# Nanobody replacements at a basic strand surface and adjoining helix of a HicA toxin

This site asks a binder to satisfy two kinds of chemistry at once. Its strands mix lysines and a histidine with nonpolar side chains, while a neighbouring helix sets leucines beside a serine and an aspartate. The target is a HicA-family addiction module toxin from the Parcubacteria group, possibly a single domain of it, and the binder is a nanobody. Every structure and change in binding described here comes from computation, and none has been checked by experiment.

Target: MPRFGRKVFSGEETVKILVKHFGFETVKTKGSHVKCRKEVDGRRITTIVPQHKELAPGTFLSALDLAEVTKEKFLIVANKKRK

Starting nanobody: QVQLQESGGGLVQAGGSLRLSCAASGSISSLNVIGWYRQAPGKEREFVAGITYDGSTKYADSVKGRFTISRDNAKNTVYLQMNSLKPEDTAVYYCAVIAKGLFDSGYFDDDFAAYWGQGTQVTVSS

Predicted starting complex, target first:
């Protein structure tokens, strides 16, 4: 497996990946913040992603944690080059 | 998934004190912020106070000097000590999970809290 360099995600990239690959939809955008939500087994899972060009590590990890998406699973999807 | 349960509300005379508790069940990441909001009758829900896992705090101006937020990480519980209560403090008080990036930027619009407790009533009589 090739080694990847360290990647910093933008808010826009993060939202796109959550929507496209993790079943989220955007439910509100206000200022530079996007609220994303999905329903799983009658429960609502909600996260909020600031639309910065580069998310600080704590901000990025907090968004994934609220989304109930592990960093590992997110990176696997985000790093795919082909389908 | 985080579940939040508030307790400690009640009726108190002006000048009195109450201590609210927010017990969290389930997994709480140290990256998340727990805060308190309140909603008075006929008013919008407003931020009161928030605290990070590491103990950093922010307060609404209307409660500074009277309210103190604290947490016990071993018990997964956040407390709001409310002193010198006024009738204007009458509201339903809600515990909420706030994304770290929003807390750090001071962006406390209640539309952007991730999760909410069910609320506890605080009534301050004159």
């Amino acid at each position: 497996m090739p080694r990847f360099g360290r990647k910093v995600f933008s808010g826009e990239e993060t939202v796109k990946i959550l929507v496209k690959h993790f079943g989220f939809e955007t439910v509100k955008t206000k200022g530079s913040h996007v609220k994303c939500r999905k329903e799983v087994d009658g429960r609502r899972i909600t996260t909020i992603v600031p639309q910065h060009k580069e998310l600080a590590p704590g901000t990025f990890l907090s968004a994934l944690d609220l989304a109930e998406v592990t960093k590992e699973k997110f990176l696997i999807v985000a790093n795919k080059k082909r389908k | 998934q985080v579940q939040l349960q508030e307790s400690g509300g009640g009726l108190v005379q002006a000048g009195g004190s109450l201590r609210l508790s927010c017990a969290a069940s389930g997994s709480i990441s140290s990256l998340n912020v727990i805060g308190w909001y309140r909603q008075a009758p006929g008013k919008e829900r407003e931020f009161v106070a928030g605290i990070t896992y590491d103990g950093s705090t922010k307060y609404a101006d209307s409660v500074k000097g009277r309210f103190t937020i604290s947490r016990d990480n071993a018990k997964n519980t956040v407390y709001l000590q409310m002193n010198s209560l006024k009738p204007e403090d009458t509201a339903v008080y809600y515990c909420a999970v706030i994304a770290k990036g929003l807390f750090d930027s001071g962006y406390f619009d209640d539309d952007f809290a991730a999760y909410w407790g069910q609320g506890t009533q605080v009534t301050v009589s004159s």

Numbering is sequential along each chain and follows no antibody scheme. Initially, the binder's CDR1 loop meets the target helix at L61, S62, D65 and L66, while CDR3 reaches both that helix and strand residues K28, K30, H33, K35, T46 and I48. Each mutant is built on and compared with the incumbent, the best design so far.

## S to A at position 29, A to I at 99, L to A at 102

Computed binding goes down with these replacements. Binder S29 (CDR1) originally grazes target D65; in CDR3, A99 lies near target I48, S62 and L66, and L102 rests on target H33 and I48. The mutant has no reliable pose, so the cause is unresolved.

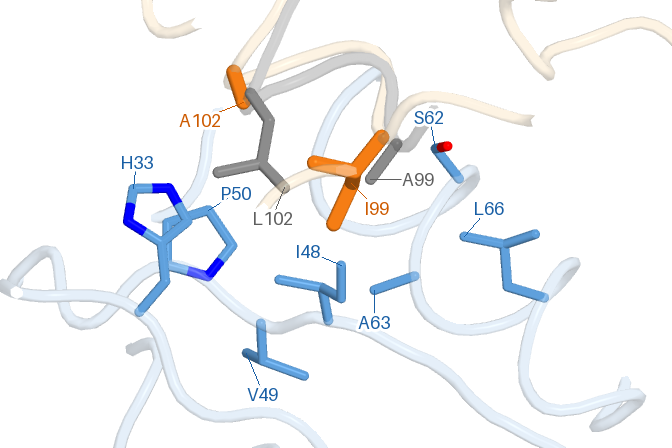
A to I at 99 and L to A at 102 near target H33, I48 and L66, with old side chains gray, new ones orange and target residues blue. Each close-up shows one of several predicted models, with close polar atoms joined by dashes; the description keeps to bonds found in a majority of the models.

## A to Y at position 99

The modelled interface deteriorates sharply, and no dependable pose emerges. Alanine makes only glancing contact with the target here, but the gap is probably too small for an aromatic ring.

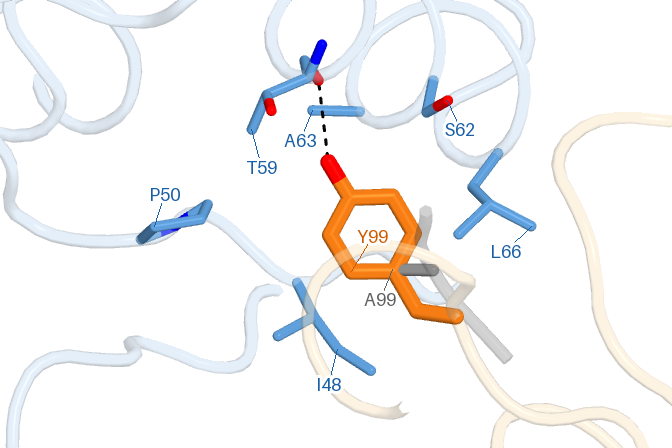
A to Y at 99, with target I48, S62 and L66.

## N to Q at position 32, G to A at 101, S to D at 105

Together these lower computed binding. Binder N32 (CDR1) hydrogen-bonds to target S62 and D65 and lies against L66; in CDR3, G101 skims target T59 and S105 has no lasting contact. A longer amide could disrupt the hydrogen bonds, but the pose is uncertain and no replacement is isolated.

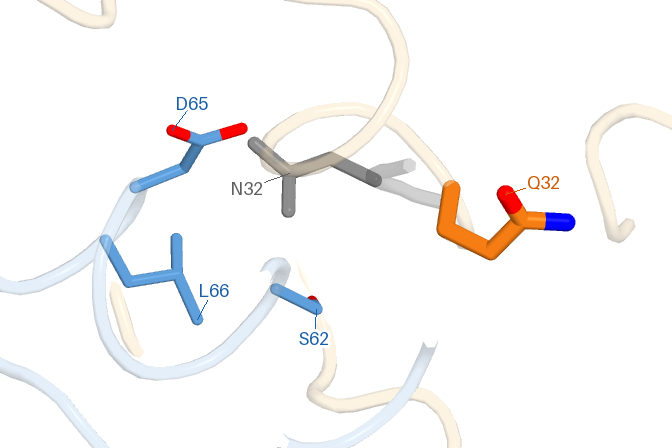
N to Q at 32, with target S62, D65 and L66.

## L to K at position 31, D to P at 111, A to W at 113

Computed binding falls steeply, leaving no credible pose. Binder L31 (CDR1) normally covers target L61 and S62. In CDR3, D111 forms a salt bridge with target K28 and a backbone hydrogen bond to K35, while A113 brushes target K35 and I48. Added charge, a lost acid or excess bulk could each be responsible.

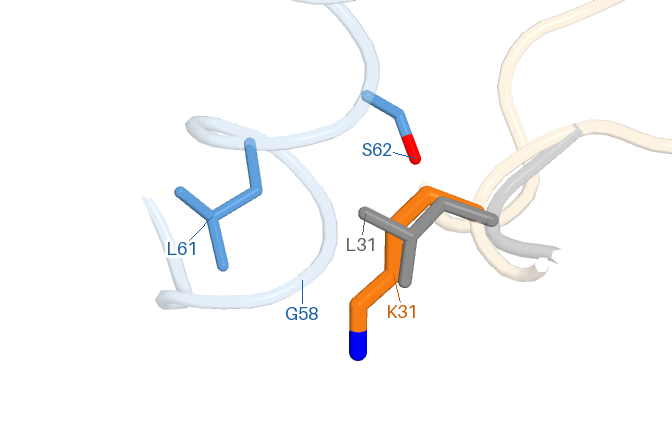
L to K at 31, with target G58, L61 and S62.

## A to F at position 99

This mutant's modelled interface deteriorates, and its placement is uncertain. Phenylalanine lacks tyrosine's hydroxyl, so the ring itself seems to be the obstacle between target I48 and the helix.

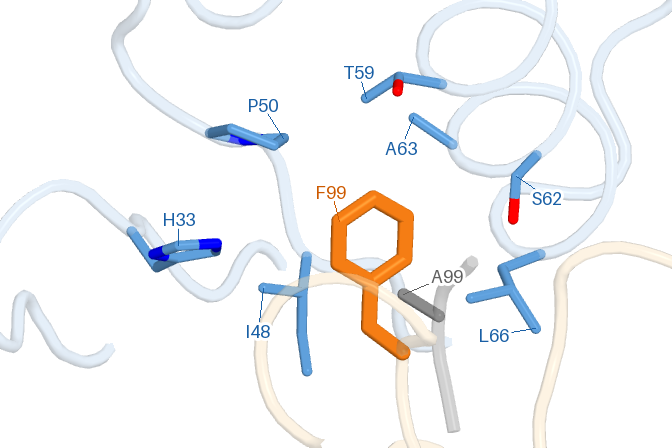
A to F at 99, with target I48, S62 and L66.

## A to N at position 99, L to I at 102, S to H at 105

Computed binding goes down for this CDR3 combination. It puts a polar amide near target I48 and L66, reshapes the side chain on target H33, and enlarges an unengaged serine. Without a trustworthy pose, the effects cannot be separated.

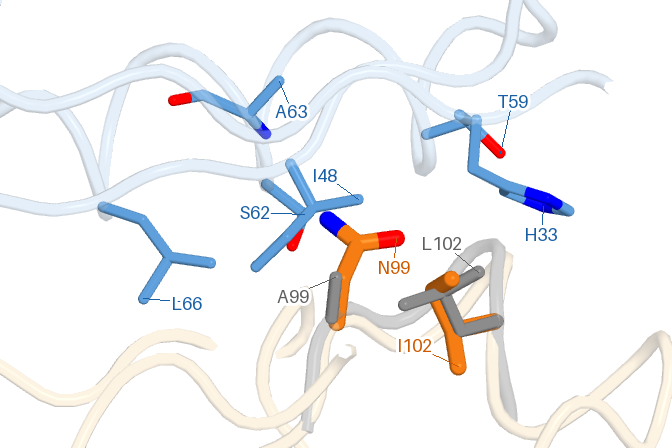
A to N at 99 and L to I at 102, overlaid on the earlier design's pose, with target H33, I48 and L66.

## A to M at position 114

A large deterioration of the modelled interface follows, with no reliable pose. Alanine in this CDR3 position already sits against target L66. Methionine is also nonpolar, so lack of room is the likely explanation.

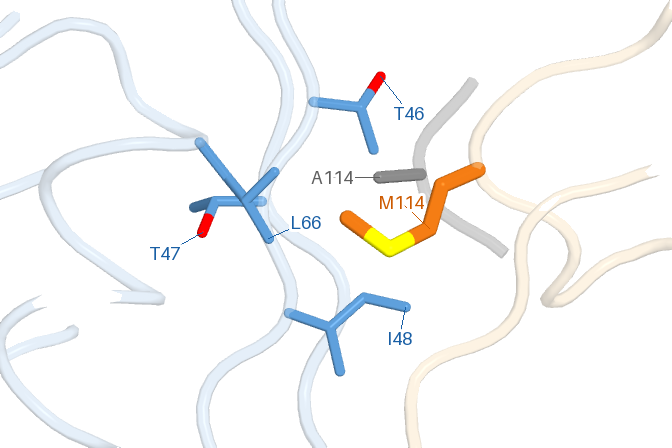
A to M at 114, with target T46, I48 and L66.

## L to D at position 31

Computed binding drops, and the mutant cannot be placed with confidence. Aspartate presumably gives up leucine's nonpolar contact with target L61 and may also be repelled by target D65.

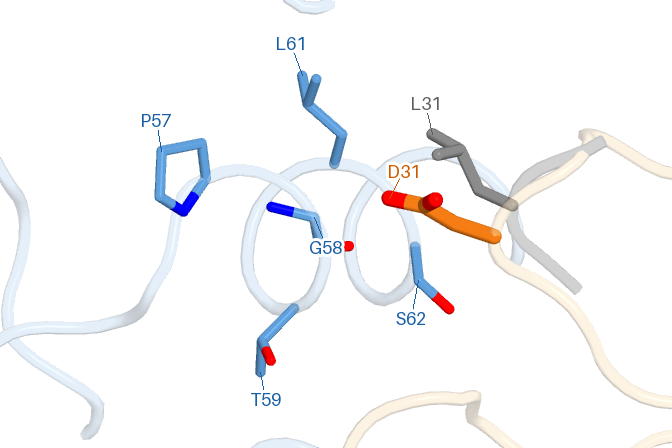
L to D at 31, overlaid on the earlier design's pose, with target G58, L61 and S62.

## L to A at position 102, Y to N at 107, F to L at 108

Computed binding holds about level, and the starting design remains the incumbent. CDR3 positions 102 and 107 go from packing against target H33 to grazing it, 102 leaves target I48, and 108 stays unengaged. Binder K100 loses its backbone hydrogen bond to target S62. New packing of binder A99 on target I48 and binder A114 on target T46 may compensate.

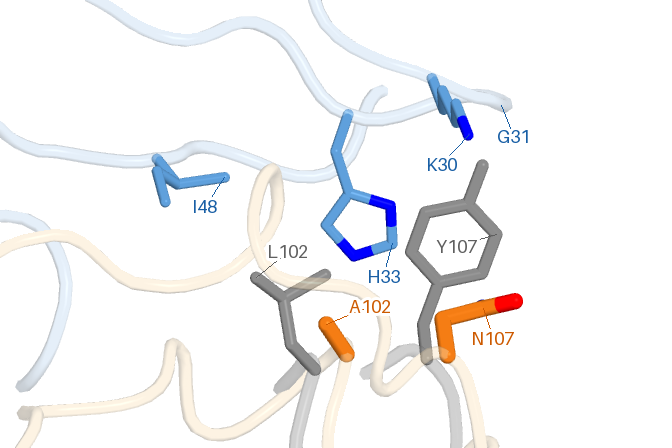
L to A at 102 and Y to N at 107, with target K30, H33 and I48.

## K to M at position 100

The modelled interface improves, and this mutant becomes the incumbent. Both residues make the same CDR3 backbone hydrogen bond to target S62, so the contacts do not explain the gain. Removing a positive charge may help against a lysine-rich target.

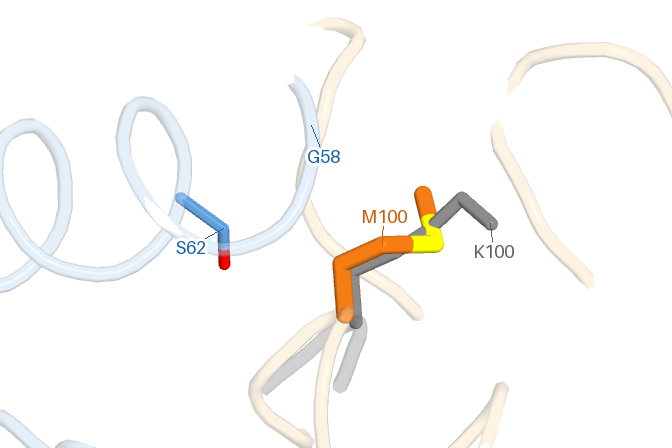
K to M at 100, with target G58 and S62.

## L to S at position 31, M to L at 100, F to E at 112

Computed binding goes down heavily, and no convincing pose remains. Binder F112 (CDR3) normally lies among target K30, H33, K35 and I48. Glutamate complements the lysines' charge but offers no comparable nonpolar surface. The shortened side chain at 31 or the branched one at 100 could also contribute.

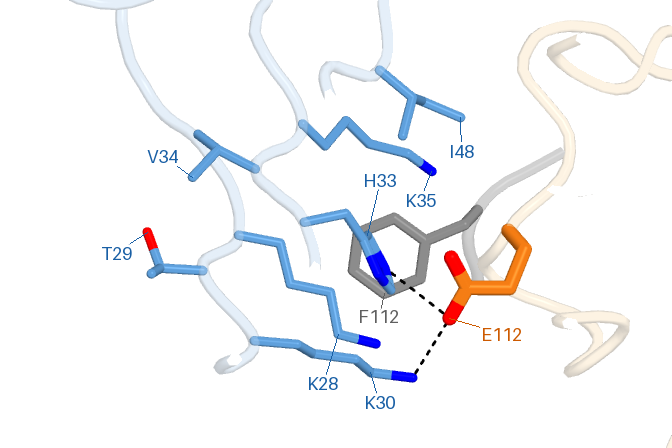
F to E at 112, with target K30, H33, K35 and I48.

## S to D at position 105

Computed binding goes up, and D105 joins M100 in the incumbent. Serine only brushes target H33, whereas aspartate hydrogen-bonds to both H33 and H52. Its carboxylate appears well placed to accept hydrogen bonds from the histidines. The same replacement fared worse alongside changes at 32 and 101, which shows how a combination can conceal a useful change.

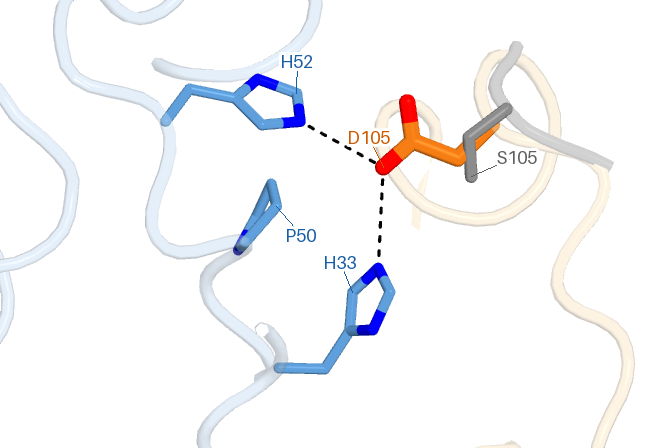
S to D at 105, with target H33, P50 and H52.

## F to Q at position 112

Here the modelled interface deteriorates severely. Phenylalanine spans target K28, K30, H33, K35 and I48; glutamine retains only H33, to which it also hydrogen-bonds. Binder A113 gains a backbone hydrogen bond to target K35, but binder D105 loses its bond to H33 and D111 its salt bridge to K28. The ring thus appears to position the surrounding loop as well as cover the target.

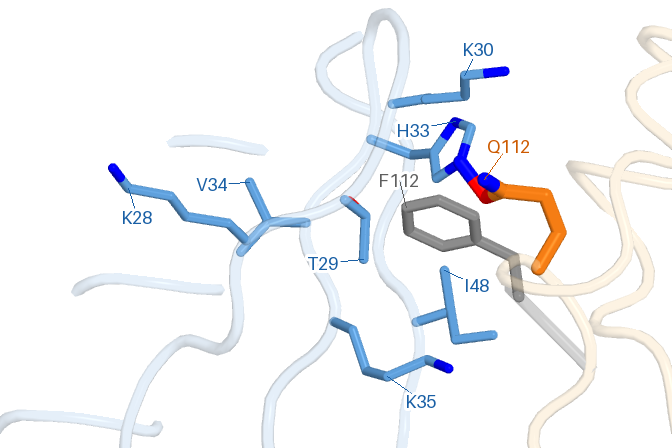
F to Q at 112, with target K28, K30, H33, K35 and I48.

## A to S at position 99, D to E at 105, Y to E at 107

These replacements bring a large fall in computed binding. Binder S99 still skims the target helix, and E107 still lies against target H33, but E105 hydrogen-bonds only to H52. Binder F112 loses contact with target K28 and K35, while Y115 gains packing on target T46. Acid placement may matter more than total charge, though no single cause is established.

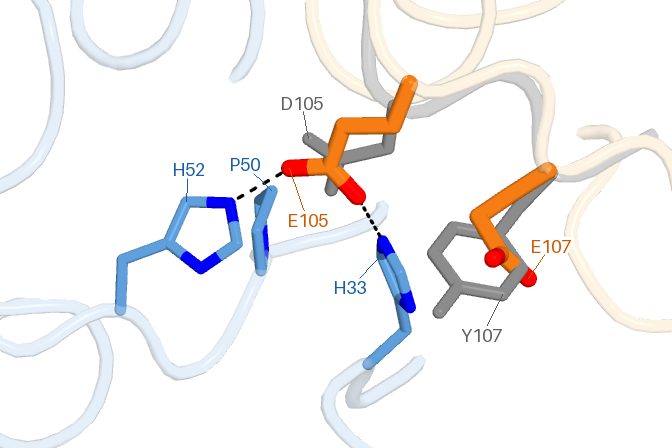
D to E at 105 and Y to E at 107, with target H33, P50 and H52.

## L to F at position 31, D to S at 109, A to G at 113

The modelled interface deteriorates markedly. Binder F31 keeps contact with target L61 and S62 but trades D65 for G58. In CDR3, S109 cannot reproduce aspartate's salt bridge with target K30, and G113 no longer reaches target I48. The lost ion pair is a plausible cause, but is not tested alone.

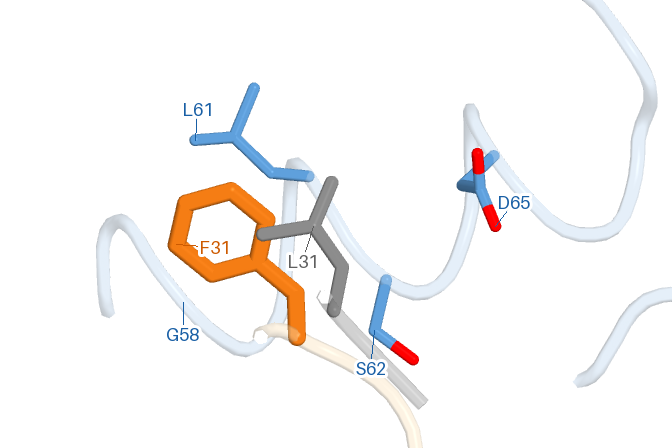
L to F at 31, with target G58, L61, S62 and D65.

## L to V at position 31, L to V at 102, A to V at 113

Computed binding rises, and all these valines enter the incumbent. Binder V31 still lies against target L61, S62 and D65, without leucine's backbone hydrogen bond to S62. V102 keeps target I48 but releases H33, and V113 only grazes I48. Binder D105 now packs against target H33, and Y107 against target K30. Compact side chains may let the loops settle closer, but the gain belongs to the set.

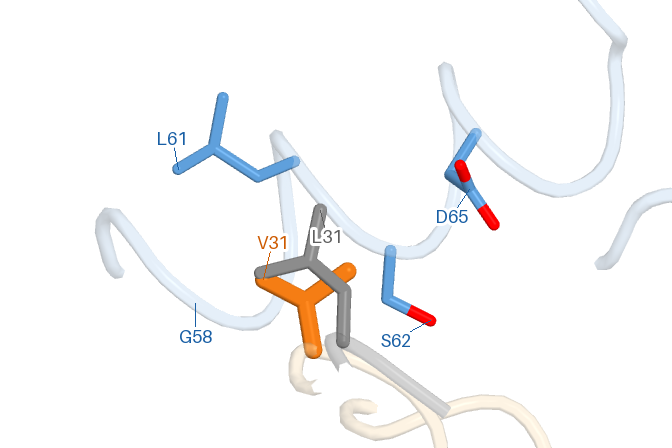
L to V at 31, with target G58, L61, S62 and D65.

## S to E at position 29, V to L at 31, F to R at 112

Computed binding goes far down, and the pose shifts. Binder R112 gives up the ring's broad coverage, keeping target H33 and adding a hydrogen bond to target S32. Binder E29 gains target L61 and a backbone hydrogen bond to S62, but sits close to the like-charged D65. Binder L31 disengages, and N32 loses its hold on the helix. New hydrogen bonds from binder Q1 to target R43, and from binder S27 and S30 to target D65, apparently cannot compensate.

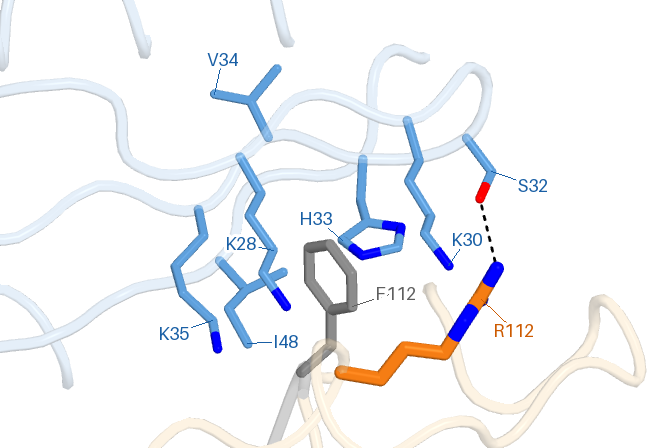
F to R at 112, with target K28, K30, S32, H33, K35 and I48.

## The final design

The best design carries V31, M100, V102, D105 and V113. Its computed binding is far better than that of the start, and its interface is predicted with confidence.

Final nanobody: QVQLQESGGGLVQAGGSLRLSCAASGSISSVNVIGWYRQAPGKEREFVAGITYDGSTKYADSVKGRFTISRDNAKNTVYLQMNSLKPEDTAVYYCAVIAMGVFDDGYFDDDFVAYWGQGTQVTVSS

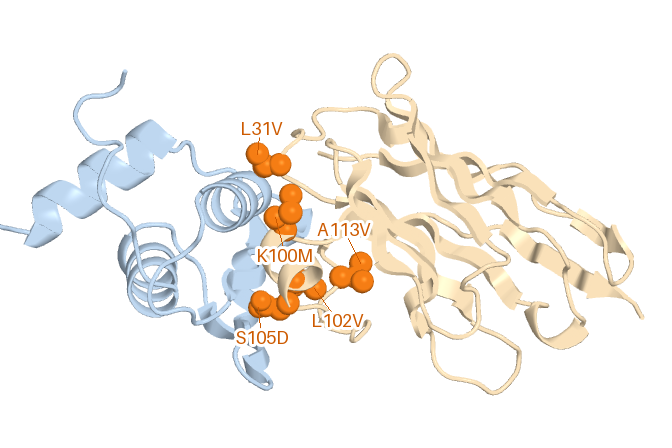
The final complex, with the target pale blue, the binder pale orange and side chains that differ from the start as orange spheres.

## What the predictions favor

On the strand side, the predictions favor a broad nonpolar ring at binder 112, surrounded by well-placed acids: D109 for target K30, D111 for target K28, and D105 for target H33 and H52. Binder V102 covers target I48, although 102 and 107 tolerate smaller side chains in one combination.

On the helix side, they favor an aliphatic residue at binder 31 against target L61, N32 hydrogen-bonding to target S62 and D65, and A114 and Y115 against target L66. Methionine is preferred to lysine at binder 100. The preferences at 32, 109 and 111 rest on contacts and combined replacements only.

The clearest things to avoid are aromatic rings at binder 99, a long side chain at 114, aspartate at 31 and a polar substitute for F112.